# Mutating a nanobody against a YlxR family protein

The target is a YlxR family protein from a Thermoleophilaceae bacterium.

Target sequence: MGLGGGPDAIATPTRLCLGCRRPLPKSELLRLVAGDGEIAVDPAARRPGRGAYLCRRPECLGEAVRRRAFARALRAPVNIPEKTLDWIGQWQRSAYTR

Starting nanobody, numbered sequentially along the chain: QVQLVESGGGSVQAGGSLRLSCAASGYTSGIFTMAWFRQAPGKGDERVAVIYTSSGDTNYADSVKGRFTISQDNAKNTVYLQMNSLKPEDTALYYCASNVRIAPYLLQYNWGQGTQVTVSS

This is the structural model for those sequences.
């Protein structure tokens, strides 16, 4: 009875990274939301509202800002608080060993 | 590129103190954060302290709050980690790391080779 590959083989949901525009599984992406006019992280993907997604490539935050992707996706300013920027960098760094 | 050199590690008895230093050189004008990480045997990395170099704001891991203090000397591009009331659980390779802002929202991460801290009971 080796026919267990049906519904369990359904591809996981994907989202585009706002930086590089590659589709990736949601589990490989960081969800960002707008909060009080600023970008906030939502790593558990539990906050209500529109989400934008970034992959772990360090360049993708700047690419998304350069292309105004956050403004369109979240209606948020390009202001990213320094602690949010630090958090994103740490999350992206965790994909590398020292 | 930023280069980071740590010093000040060593062996100390529990309850003692050590002060680590991290000297940054190269493209230091873009440094956004300086941080101390530690890696204990068989464990993943833990960021124990961070300083946001422009604002001077700091943050600490819960495991070290009240015992460790990060500070900076902007004239020398050096940060320090004052470690007080040391415990055997603090034994680890401690290394300095920086996030360098090479464009407004583009960070480059750099780290040093580390300095060993050993706390004996």
């Amino acid at each position: 009875m080796g026919l267990g590959g049906g519904p369990d083989a359904i591809a996981t949901p994907t989202r585009l990274c706002l930086g590089c525009r590659r589709p990736l599984p949601k589990s490989e992406l960081l969800r960002l939301v707008a909060g009080d006019g600023e970008i906030a992280v939502d790593p558990a993907a539990r906050r209500p509202g529109r989400g934008a997604y970034l992959c772990r490539r360090p360049e993708c935050l700047g690419e998304a800002v350069r292309r105004r992707a956050f403004a369109r996706a979240l209606r948020a300013p390009v202001n990213i608080p320094e602690k949010t920027l630090d958090w994103i960098g740490q999350w992206q760094r965790s994909a590398y060993t020292r | 590129q930023v280069q980071l050199v740590e010093s000040g590690g060593g062996s100390v008895q529990a309850g003692g103190s050590l002060r680590l230093s991290c000297a940054a050189s190269g493209y230091t004008s873009g440094i956004f954060t300086m941080a101390w990480f530690r890696q204990a045997p068989g464990k993943g990395d833990e960021r124990v302290a961070v300083i946001y170099t422009s604002s001077g704001d700091t943050n600490y891991a819960d495991s070290v709050k009240g015992r460790f203090t990060i500070s900076q000397d902007n004239a020398k591009n050096t940060v320090y980690l004052q470690m007080n009331s040391l415990k055997p659980e603090d034994t680890a390779l401690y290394y300095c790391a920086s996030n360098v802002r090479i464009a407004p929202y583009l960070l480059q991460y750099n780290w040093g080779q580390g300095t060993q801290v050993t706390v004996s009971s």

Every structure and binding outcome here comes from computation rather than experiment.

## Step 1: Y109M

The binder's Tyr109, in CDR3, hydrogen-bonds to target Gln90 and lies against both Gln90 and Arg93. Introducing Y109M raises predicted affinity, and the variant becomes the parent sequence, the one that further mutations build on.

Met109 keeps only the Arg93 contact, while binder Phe37 and Asp45 lose their packing and salt bridge, respectively, with that arginine. These losses do not explain the gain.

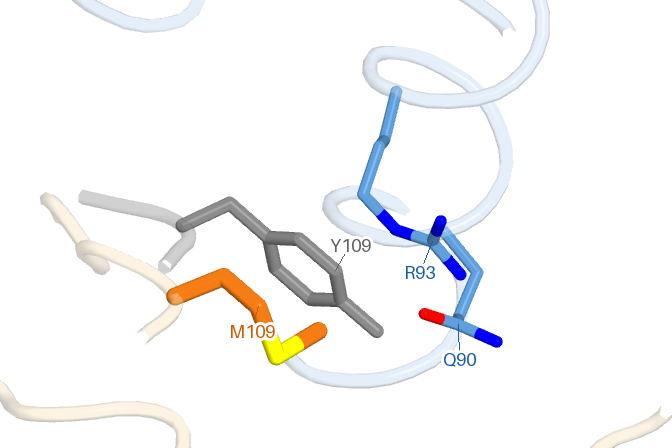
Y109M beside Gln90 and Arg93, with the old side chain gray, the new one orange and target residues blue. The close-ups each come from a single predicted structure, whose polar contacts are dashed; a bond that most other predictions lack is treated as absent in the text.

## Step 2: F32V+L107F

Phe32, in the binder's CDR1, rests on target Glu82, Leu85 and Asp86, and CDR3's Leu107 also meets Leu85. Taken together, the mutations appear to strongly disfavor modelled binding, and are dropped.

No reliable bound structure emerges. Shrinking one side chain and enlarging the other may spoil the fit around Leu85.

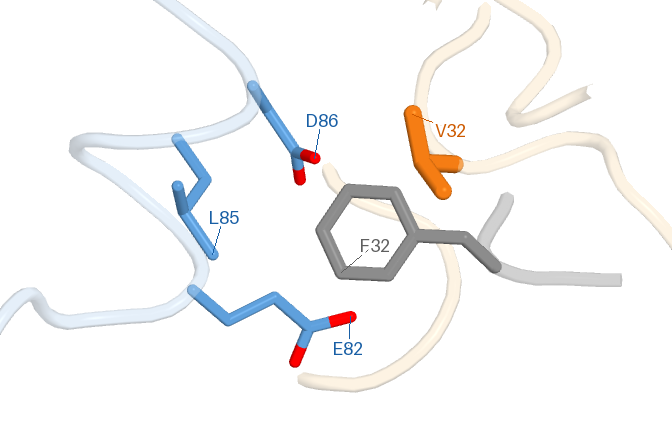
F32V with target Glu82, Leu85 and Asp86.

## Step 3: Y52F+N99S

The binder's Tyr52, in CDR2, covers target Glu82, Lys83 and Asp86 and hydrogen-bonds to Asp86, which CDR3's Asn99 only grazes. The prediction for Y52F+N99S is an improvement, and both join the parent sequence.

Phe52 keeps the packing without the hydrogen bond, and Ser99 makes no lasting contact. The hydroxyl seems dispensable, though either mutation could account for the gain.

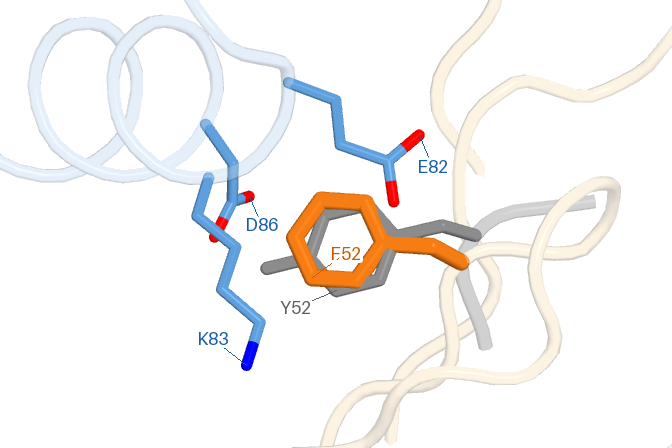
Y52F with target Glu82, Lys83 and Asp86.

## Step 4: F52K+M109D

Binder Phe52 sits against target Glu82, Lys83 and Asp86, and binder Met109 against Arg93. Introducing F52K+M109D sharply lowers expected affinity, so the parent sequence stays.

The binder can no longer be placed with confidence. Each new charge has an opposite charge nearby on the target, but exposed salt bridges may not repay the loss of nonpolar packing.

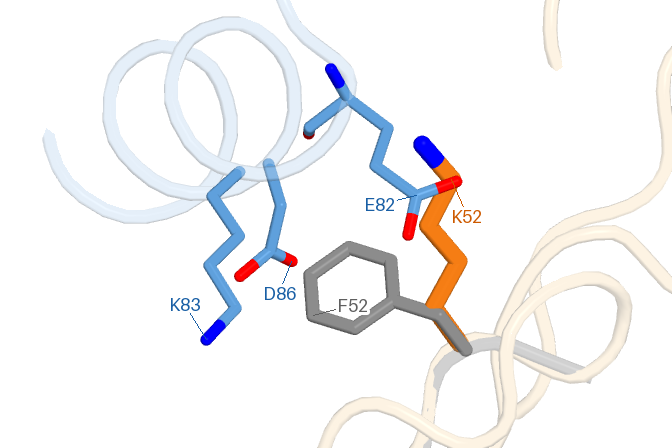
F52K laid onto the parent's pose, near target Glu82, Lys83 and Asp86.

## Step 5: S55M+Y105L

Ser55, in CDR2, hydrogen-bonds to target Glu82, while CDR3's Tyr105 nestles against target Leu61, Val65 and Ile80. As a pair, the mutations are predicted to hurt binding badly, and neither is kept.

The complex is too uncertain to read. Methionine cannot donate serine's hydrogen bond, and leucine may cover the hydrophobic patch less well than a broad ring.

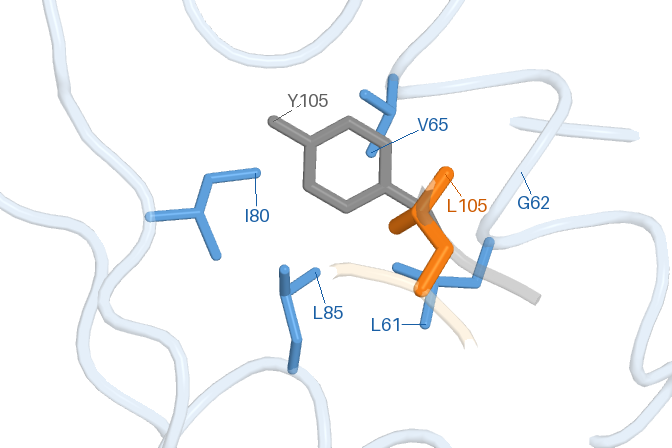
Y105L among target Leu61, Val65 and Ile80.

## Step 6: V50R+F52N

In CDR2, Val50 has no stable target contact, while Phe52 leans on target Glu82, Lys83 and Asp86. The computed verdict is a large setback, and the pair is discarded.

No convincing pose forms. Asparagine gives up the ring's flat surface, and a long, charged arginine may crowd its neighbors.

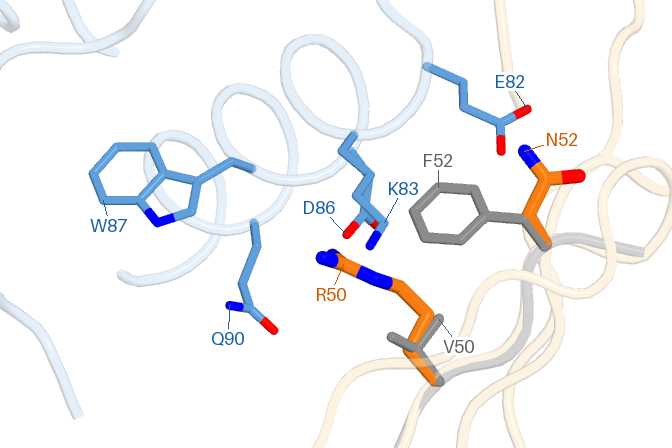
V50R+F52N laid onto the parent's pose, with target Glu82, Lys83, Asp86, Trp87 and Gln90.

## Step 7: T33S+L106M

Binder Thr33, in CDR1, brushes target Asp86, and CDR3's Leu106 contacts Pro58 in a target loop. Introducing T33S+L106M greatly lowers modelled affinity, and the parent sequence stands.

Both swaps are conservative, yet no dependable complex results. Leucine's branched shape may suit the proline, or threonine's methyl group may support CDR1.

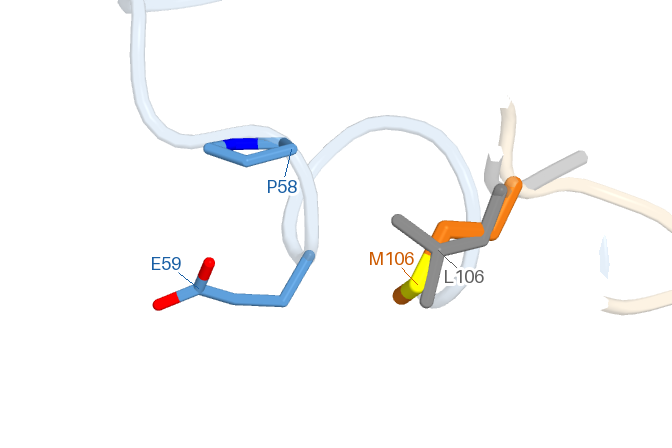
L106M beside target Pro58 and Glu59.

## Step 8: R101L

Arg101, in CDR3, makes only glancing contact with target Leu85. Taken on its own, R101L appears to strongly disfavor predicted binding, and is dropped.

The binder's placement becomes uncertain, which so faint a contact does not explain. Arginine may instead help shape CDR3.

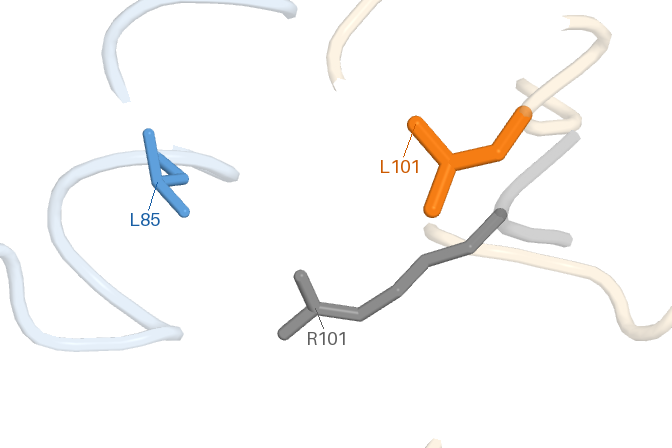
R101L near target Leu85.

## Step 9: Y105M

The binder's Tyr105 occupies the target patch of Leu61, Val65 and Ile80. The prediction for Y105M is a major setback, so tyrosine stays.

There is no trustworthy pose to inspect, but this mutation comes alone, tying the loss to position 105. Hydrophobicity seems insufficient here: a flexible chain probably cannot replace a rigid, flat ring.

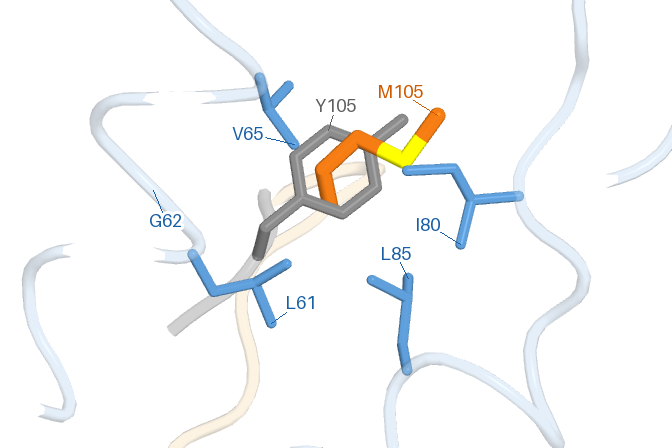
Y105M among target Leu61, Val65 and Ile80.

## Step 10: Y105I+L107H

Binder Tyr105 meets target Leu61, Val65 and Ile80, and binder Leu107 meets Leu85. Introducing both mutations steeply lowers computed affinity, and neither carries forward.

The binding geometry is unresolved. Losing Tyr105 may be enough, and polar histidine is probably a poorer partner for Leu85.

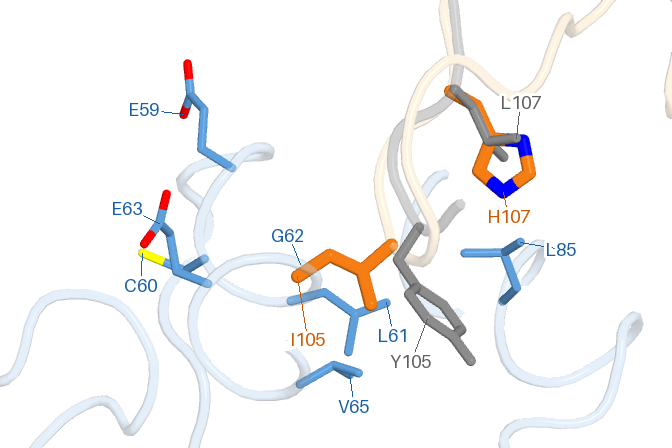
Y105I+L107H laid onto the parent's pose, near target Leu61, Val65 and Leu85.

## Step 11: F52R+L106H

The binder's Phe52 lies over target Glu82, Lys83 and Asp86, and its Leu106 over Pro58. Together, the mutations are expected to weaken binding severely, and are set aside.

No clear complex emerges. As with lysine earlier, a positive charge at 52 may be no substitute for the ring, though His106 could also be responsible.

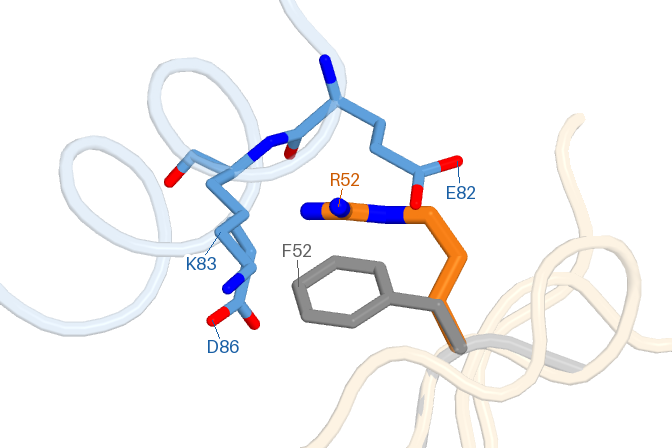
F52R laid onto the parent's pose, with target Glu82, Lys83 and Asp86.

## Step 12: F32H+T58D

Binder Phe32 contacts target Glu82, Leu85 and Asp86, while CDR2's Thr58 just reaches target Lys83. The modelled result is a large setback, leaving the parent sequence unchanged.

The new contacts cannot be assigned. Histidine keeps a ring but may be too polar for Leu85, and aspartate adds negative charge near an already acidic helix.

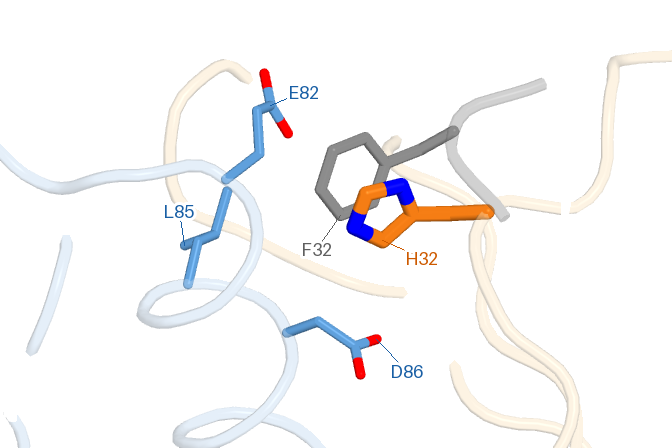
F32H with target Glu82, Leu85 and Asp86.

## Step 13: T33Y+Y105V

The binder's Thr33 skims target Asp86, and its Tyr105 presses on Leu61, Val65 and Ile80. Introducing T33Y+Y105V drastically lowers predicted affinity, and the pair is dropped.

The binder finds no settled position. Valine is probably too short to span the patch, and a bulky Tyr33 may add crowding.

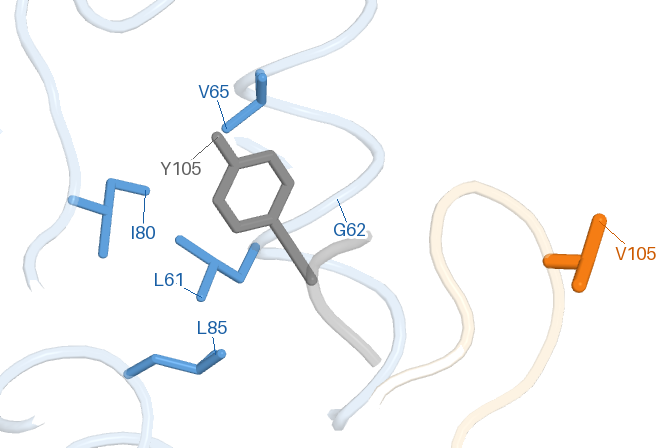
Y105V laid onto the parent's pose, among target Leu61, Val65 and Ile80.

## Step 14: T58Y+M109Y

Binder Thr58 lightly touches target Lys83, and binder Met109, here reverting to tyrosine, rests on Arg93. Taken together, the mutations appear to favor computed binding, and both enter the parent sequence.

Tyr58 still only grazes Lys83. Tyr109 lies against Arg93 and hydrogen-bonds to the backbone of target Gly89, rather than to Gln90 as it first did. Binder Asp57 gains a salt bridge with Lys83 and binder Trp111 gains packing against Arg93, while binder Arg47 loses a hydrogen bond to Gln90.

Since removing Tyr109 helped in step 1, its value may depend on its surroundings. Neither mutation can take sole credit.

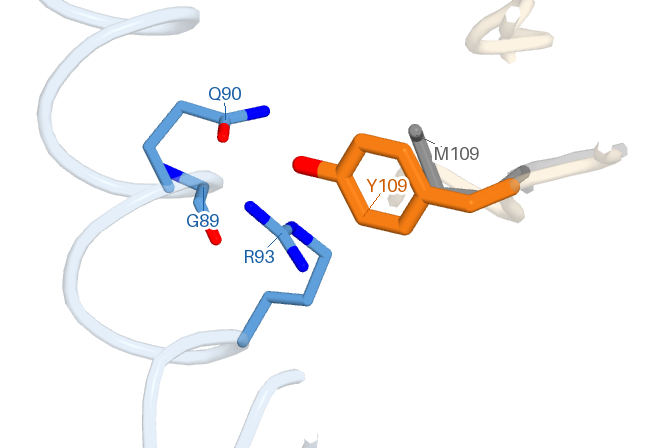
M109Y with target Gly89, Gln90 and Arg93.

## Step 15: F52Q+Y105H

Binder Phe52 covers target Glu82, Lys83 and Asp86, and binder Tyr105 covers Leu61, Val65 and Ile80. The prediction is a severe setback, and neither mutation is kept.

No credible pose remains. Both replacements are smaller and more polar, which likely weakens packing at either site.

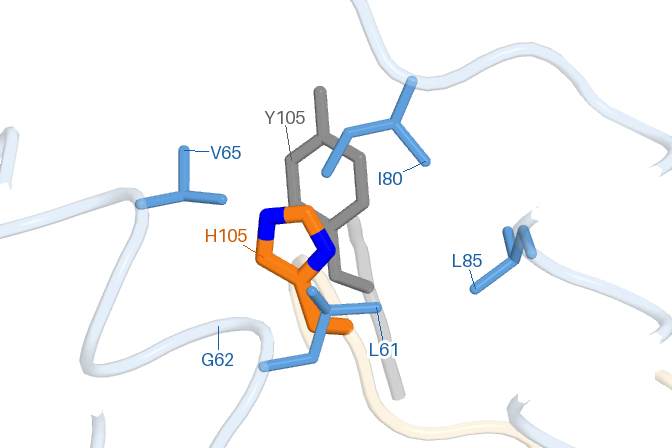
Y105H laid onto the parent's pose, among target Leu61, Val65 and Ile80.

## Step 16: Y58M

The binder's Tyr58 has only marginal contact with target Lys83. Introducing Y58M keeps predicted affinity about the same, so the parent sequence retains tyrosine.

Met58 has no consistent target contact, and binder Asp57 loses its salt bridge to Lys83. Neither that bridge nor the ring at 58 seems essential.

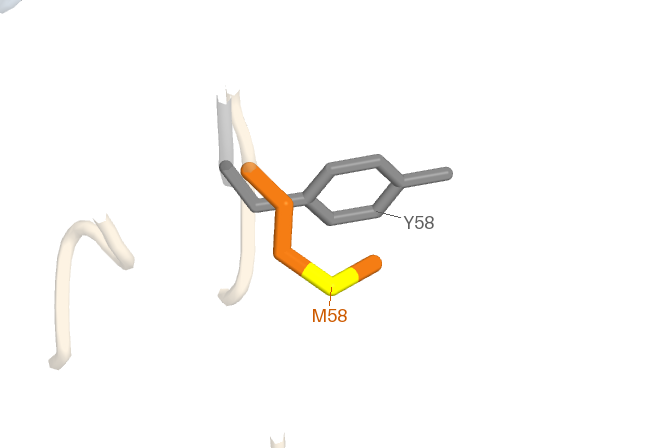
Y58M, with no target residue close enough to be drawn.

## The best design and what the predictions favor

The best design comes from step 14 and is predicted to bind far better than the start, with a confidently modelled interface. Its net mutations are Y52F+T58Y+N99S.

Final sequence: QVQLVESGGGSVQAGGSLRLSCAASGYTSGIFTMAWFRQAPGKGDERVAVIFTSSGDYNYADSVKGRFTISQDNAKNTVYLQMNSLKPEDTALYYCASSVRIAPYLLQYNWGQGTQVTVSS

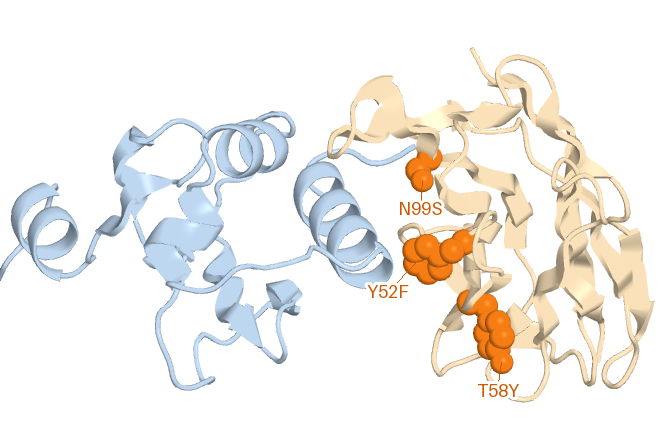
The final complex, with the target pale blue, the binder pale orange and side chains that differ from the start as orange spheres.

The predictions favor well-fitted aromatic and nonpolar side chains on the binder: Tyr105 against target Leu61, Val65 and Ile80, Leu106 against Pro58, Leu107 against Leu85, and Phe32 and Phe52 along the helix bearing Glu82 and Asp86. Binder Phe37, Tyr109 and Trp111 gather around target Arg93. Polar contacts complete the interface, with binder Arg47 pairing with target Asp86, and binder Ser55 with target Glu82.

Binder positions 58 and 109 appear to accept either tyrosine or methionine. The clearest things to avoid, each shown by a lone mutation, are replacing Tyr105 or Arg101, even though the arginine hardly meets the target. With less certainty, because those mutations came in pairs, the predictions also favor leaving binder Phe32, Leu106 and Leu107 intact and avoiding charged or amide side chains in place of Phe52, however inviting the nearby target charges look.